The target was a DNA-binding transcriptional regulator of the ArsR family from Pseudomonadota, possibly a single domain of the full protein. Its site ran from a helix bearing D20, R23, L24, Q27 and A28, through the loop from G29 to M33, into a helix bearing Q37, D40, A41 and L42. R72, on a strand, and N109, near the C-terminus, completed it.

Target sequence: MEKTRALDSLSALSHEVRLDVFRLLIQAGPDGMSAGQIADALNIRANTLSNNLGILAQTGLVRSVREGRSIRYFAGMEAMRSLLGFLMQDCCGGQAEICEPVLNQIACNC

Starting antibody Fv: VH: QVQLQQSGDDLVKPGASVKLSCKASGYIISSHTLDWIKQRPGQGLEWIGRIFPFLEKIYYNEIFKGKATLTVDISSSTAYIQLSSLSSEDSAVYFCARSERVLLPLAYWGQGTSVTVSS VL: DIQMTQSPASLSASVGETVTITCRTSGDVDKYLAWYQQKQGKSPQLLVYNANKLADGVPSRFSGSGSVTQYTLKISSLQPEDFGNYYCQHTDTLPPTFGGGTKVEIK

Heavy- and light-chain residues carry the prefixes H: and L: and are numbered sequentially along each chain; target residues have no prefix. The structures were computed, as were the verdicts on binding drawn from them, and nothing was measured. Each step mutated the running best, initially the starting design, and was compared with it.

## Step 1: H:F54W

H:F54, in CDR-H2, lay against R23, L24 and Q27 and hydrogen-bonded to R23 through the backbone. With tryptophan there, predicted binding was weaker, and the mutation was dropped. The variant could not be placed reliably on the target, but the indole may have been too large for this stretch of helix.

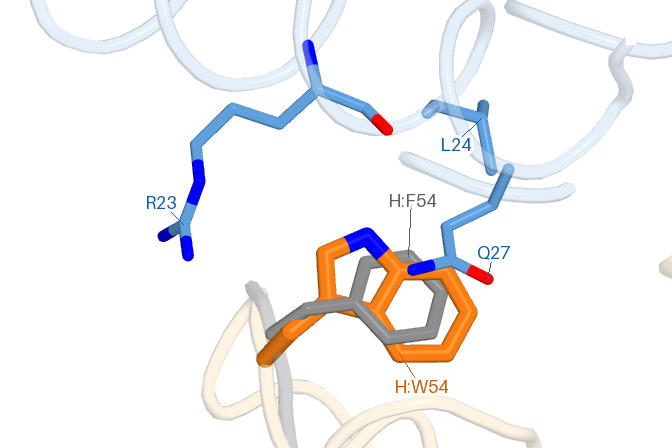
H:F54W beside R23, L24 and Q27, with the old side chain gray, the new one orange and target residues blue, as in all the close-ups. These views use one predicted model apiece and draw its polar contacts as dashes; the description keeps to bonds found in a majority of the models.

## Step 2: H:R101V/L:D92E/L:L94A

In CDR-H3, H:R101 rested on P30 and formed a salt bridge with D31. In CDR-L3, L:D92 grazed Q37 and L:L94 had a backbone hydrogen bond to D40. The triple mutant ranked far worse and was discarded. Its binding mode was uncertain. Losing the salt bridge was a plausible cause, though the three mutations could not be separated.

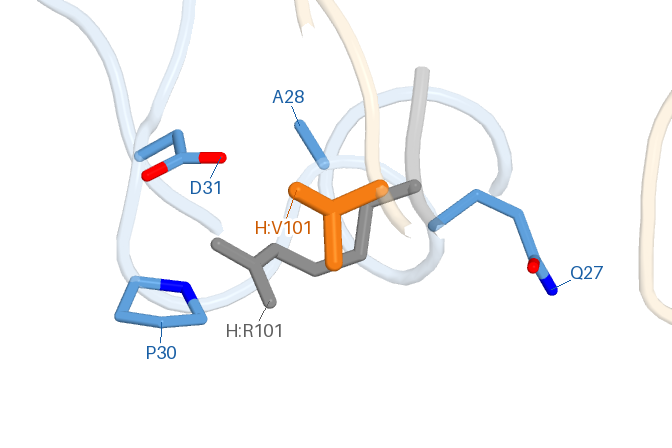
H:R101V near Q27, A28, P30 and D31, with the variant overlaid on the earlier pose.

## Step 3: L:L94T

This step changed only L:L94, the residue with the backbone bond to D40. The predicted effect was neutral, so leucine stayed. Threonine kept that bond and added another to D40, while H:Y59 gained contact with A41 and N43, including a hydrogen bond to the A41 backbone. The new bonds perhaps only repaid the cost of stripping water from polar groups.

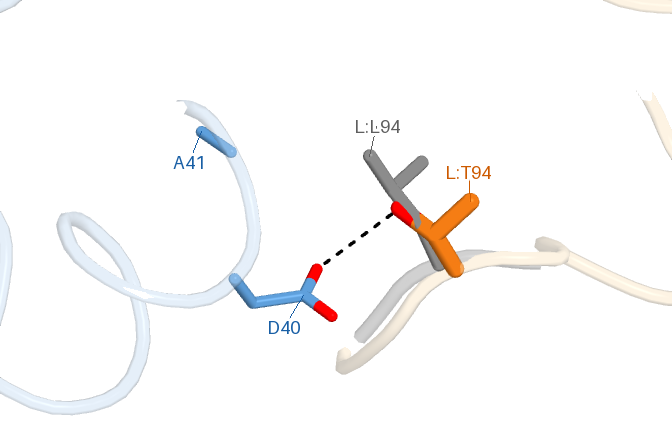
L:L94T with D40 and A41.

## Step 4: H:L55F

H:L55, in CDR-H2, sat against D20. The phenylalanine variant was expected to be a much weaker binder and was set aside. No dependable model of the complex emerged; a rigid ring probably fitted poorly where the smaller leucine had met the helix.

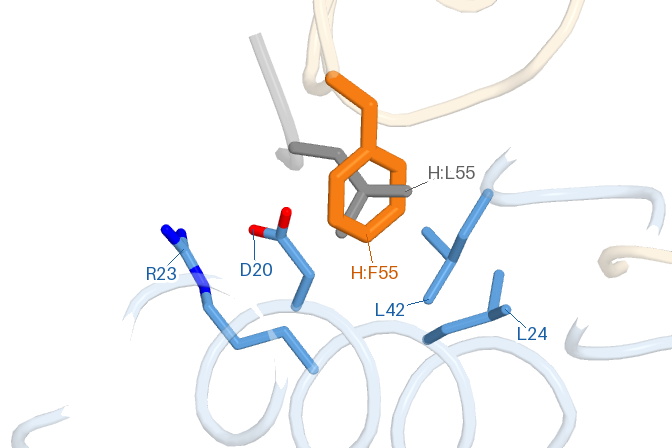
H:L55F among D20, R23, L24 and L42.

## Step 5: H:L103I

H:L103, in CDR-H3, leaned on M33 and Q37. Isoleucine had a strongly negative predicted effect and was not kept. The model left the Fv's position in doubt. Since the two side chains match in size and nearly in hydrophobicity, shape was the likely issue: branching next to the backbone could have disturbed the loop or its fit.

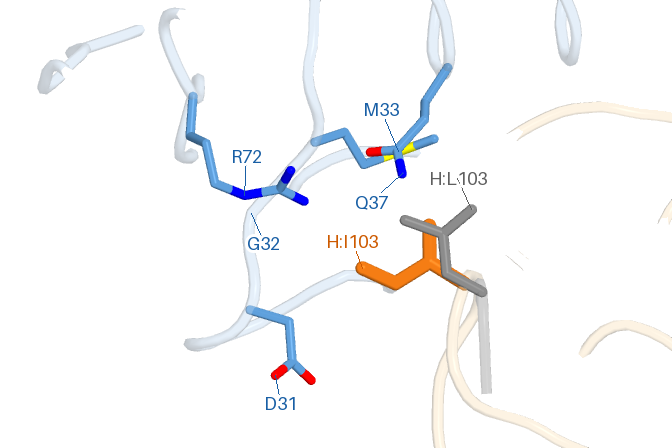
H:L103I with D31, G32, M33, Q37 and R72.

## Step 6: H:L104R

H:L104, the next residue in CDR-H3, only brushed D31. With arginine the design ranked better and became the running best. H:R104 formed a salt bridge with D31, and H:R101 gave up its own. A positive side chain suits a carboxylate better than leucine does, and position 104 may have offered the better approach to it.

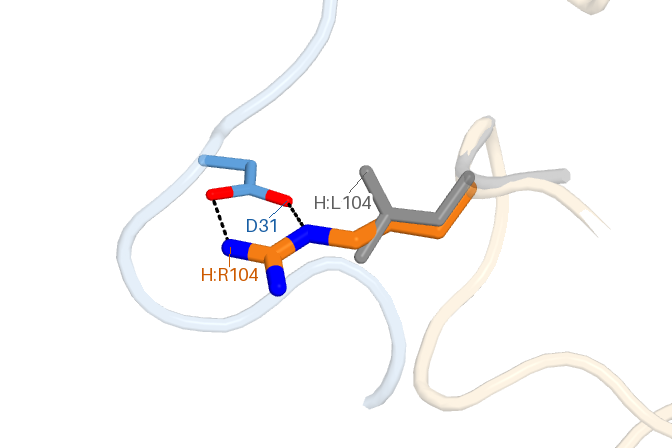
H:L104R beside D31.

## Step 7: H:R101Y

H:R101 now only rested on P30. Tyrosine made predicted binding stronger and was carried forward with H:R104. It lay along Q27, A28, G29 and P30, and neighboring H:V102 gained a backbone-to-backbone hydrogen bond with Q27 while losing contact with A28. With D31 already paired, this position was apparently better spent on a flat ring covering the small residues at the end of the helix.

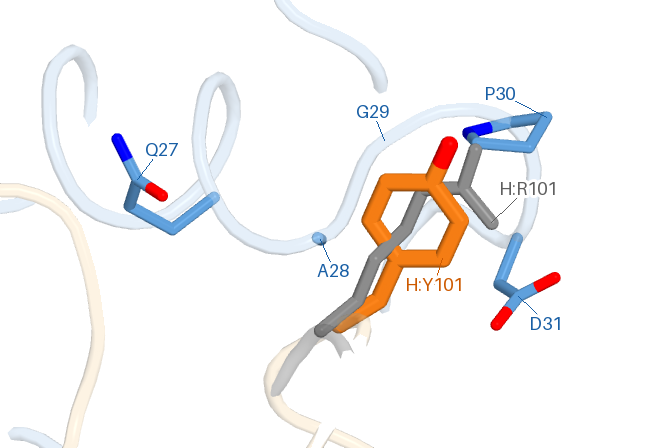
H:R101Y with Q27, A28, G29, P30 and D31.

## Step 8: H:L103S

H:L103 still sat against M33 and Q37. The serine variant ranked far worse, and leucine was retained. There was no trustworthy structure to inspect, but a small polar side chain would presumably have left M33 uncovered. Together with step 5, this suggested a need for both nonpolar bulk and a particular shape.

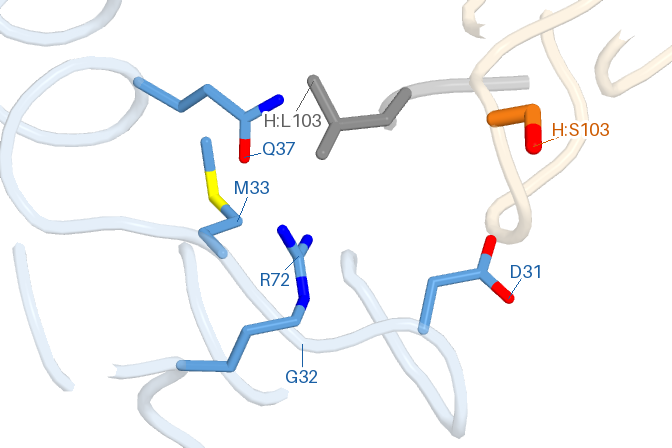
H:L103S near D31, G32, M33, Q37 and R72, with the variant overlaid on the earlier pose.

## Step 9: H:I58T

H:I58, in CDR-H2, had no lasting contact with the target. Threonine left predicted binding about the same and was not adopted. It did not engage the target either, which probably explained the indifference, although H:I28 picked up contact with N109.

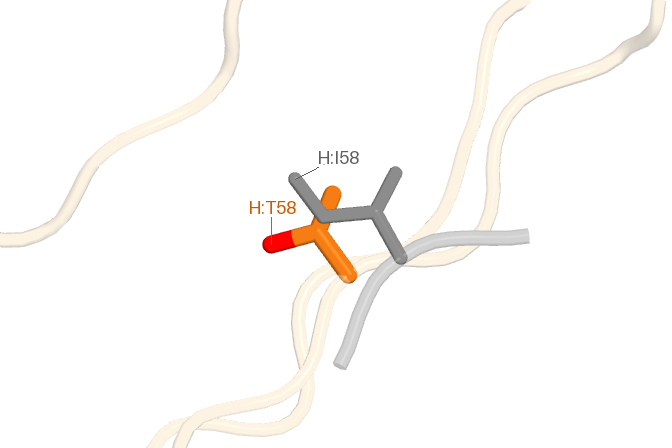
H:I58T, with no target residue close enough to draw.

## Step 10: H:S30T/H:F52L/L:D92L

H:S30, in CDR-H1, stood clear of the target, H:F52 in CDR-H2 grazed L24, and L:D92 by now hydrogen-bonded to Q37. The predicted effect was negative, and none of the three was kept.

None of the new side chains held a contact, and L:T93 and L:L94 lost their interactions with D40. H:L55 and H:K57 gained contact with L42, and H:Y59 bonded to the A41 backbone. Leucine cannot replace aspartate's side-chain hydrogen bonding, so loosening CDR-L3 was one possible cause; removing the H:F52 ring was another.

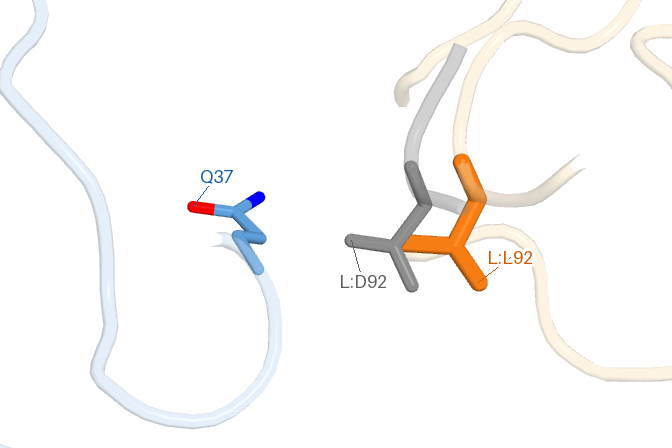
L:D92L near Q37.

## Step 11: H:L55Y

H:L55 remained against D20. Predicted binding was far weaker with tyrosine, and the running best stood. The complex could not be modelled with confidence. The hydroxyl might in principle have bonded to D20, but the similar result with phenylalanine pointed to the ring itself as the problem.

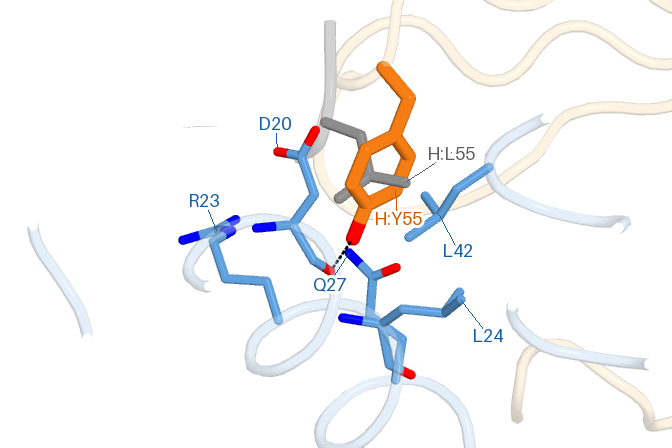
H:L55Y among D20, R23, L24, Q27 and L42.

## Step 12: H:F54H

H:F54 still covered R23, L24 and Q27, with its backbone bond to R23. The histidine variant was expected to be a far weaker binder and was dropped. Its placement was unreliable. Histidine is smaller than phenylalanine but much more polar, and probably made a poor partner for L24 and the aliphatic stems of R23 and Q27.

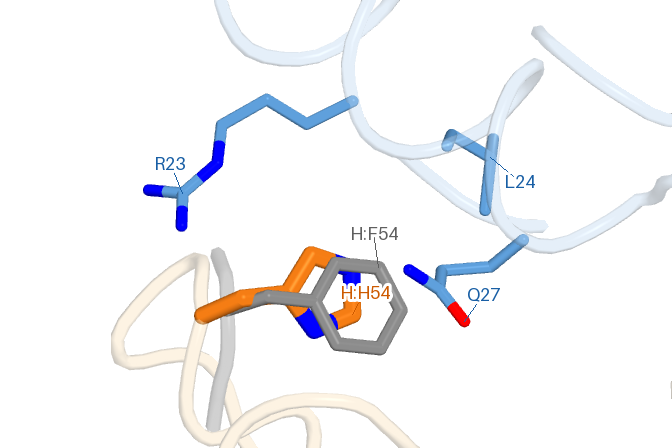
H:F54H near R23, L24 and Q27, with the variant overlaid on the earlier pose.

## Step 13: H:S31E

H:S31, in CDR-H1, had a backbone hydrogen bond to Q27. With glutamate the design ranked about level, so serine stayed. The bond persisted and nothing was added, as one might expect of an interaction that did not rely on the side chain.

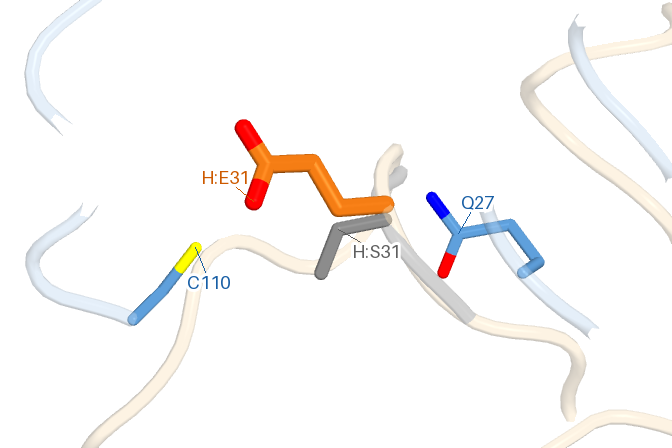
H:S31E with Q27 and C110.

## Step 14: H:S30T/H:F54L/L:P95R

H:F54 lay on R23, L24 and Q27, whereas H:S30 and the CDR-L3 residue L:P95 had no persistent target contact. Together the mutations had a positive predicted effect, and all three entered the running best.

H:L54 kept the backbone bond to R23 and contact with R23 and Q27, but left L24. H:F52 settled against L24 and Q27, and H:L55 reached R23. H:T30 just brushed Q27, and L:R95 made no steady contact. Meanwhile H:V102 drew away from L24, H:L103 from Q37 and L:T93 from D40. A smaller, still nonpolar residue at 54 may have let CDR-H2 seat more closely, consistent with the tryptophan and histidine results, but no variant isolated its contribution.

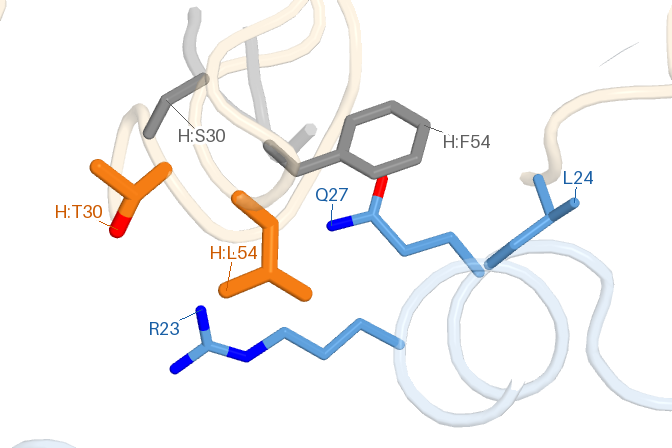
H:F54L and H:S30T with R23, L24 and Q27.

## Step 15: H:Y101R/H:L103M/L:T93S

H:Y101 spanned Q27 to P30, H:L103 now only skimmed G32, M33, Q37 and R72, and L:T93 grazed D40. This combination ranked far worse and was discarded.

H:R101 reached only P30, H:M103 lay against M33 and Q37, and L:S93 still grazed D40. H:R104 lost its close packing with D31, and L:D92 its backbone bond to Q37, although H:V102 gained contact with L24 and L:Y32 with Q37. Given step 7, removing the tyrosine probably contributed, but the other two mutations could have shared the blame.

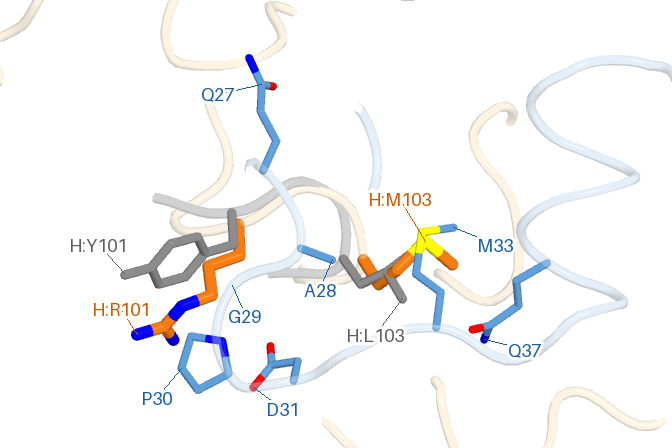
H:Y101R and H:L103M with Q27, A28, G29, P30, D31, M33 and Q37.

## Step 16: H:Y27H

H:Y27, in CDR-H1, made only glancing contact with N109. Predicted binding was essentially unchanged with histidine, and tyrosine was kept. The glancing contact disappeared, suggesting that this edge of the interface contributed little.

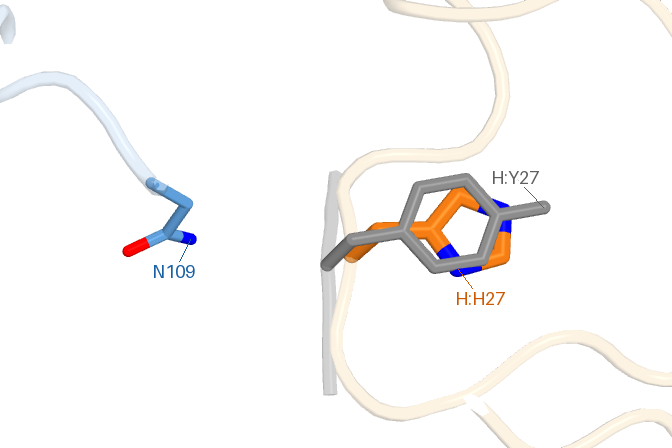
H:Y27H near N109.

## The final design and what the target wanted

The best design overall came from step 14 and carried H:S30T/H:F54L/H:R101Y/H:L104R/L:P95R. It ranked far better than the start, and its interface was predicted with confidence.

Final sequence: VH: QVQLQQSGDDLVKPGASVKLSCKASGYIITSHTLDWIKQRPGQGLEWIGRIFPLLEKIYYNEIFKGKATLTVDISSSTAYIQLSSLSSEDSAVYFCARSEYVLRPLAYWGQGTSVTVSS VL: DIQMTQSPASLSASVGETVTITCRTSGDVDKYLAWYQQKQGKSPQLLVYNANKLADGVPSRFSGSGSVTQYTLKISSLQPEDFGNYYCQHTDTLRPTFGGGTKVEIK

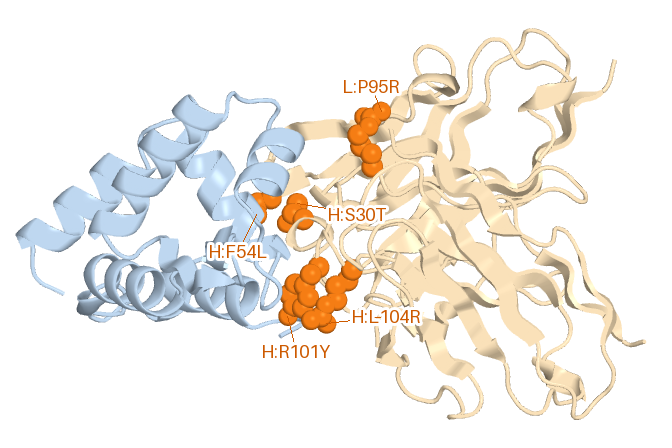
The whole final complex, with the target pale blue, the binder pale orange and side chains that differ from the start as orange spheres.

The predictions favored nonpolar side chains of moderate size against the helix from D20 to Q27: leucine at H:55 and, within the combination tested, at H:54, with H:F52 alongside on L24 and Q27. In CDR-H3 they favored tyrosine at H:101 over Q27 to P30, arginine at H:104 paired with D31, and leucine at H:103, even though its final contacts were light.

Backbone hydrogen bonds tied H:S31 and H:V102 to Q27, and H:L54 to R23. On the other helix, L:D92 bonded to Q37, H:Y59 to the A41 backbone, and H:K57 lay against L42. L:L94 touched L24 and A41, and L:Y32 bonded to R72. Most of these supporting positions were never tested alone.

The predictions argued against aromatic rings at H:55, tryptophan or histidine at H:54, and isoleucine or serine at H:103. The single changes tried at H:27, H:31, H:58 and L:94 made little difference, even when they added hydrogen bonds.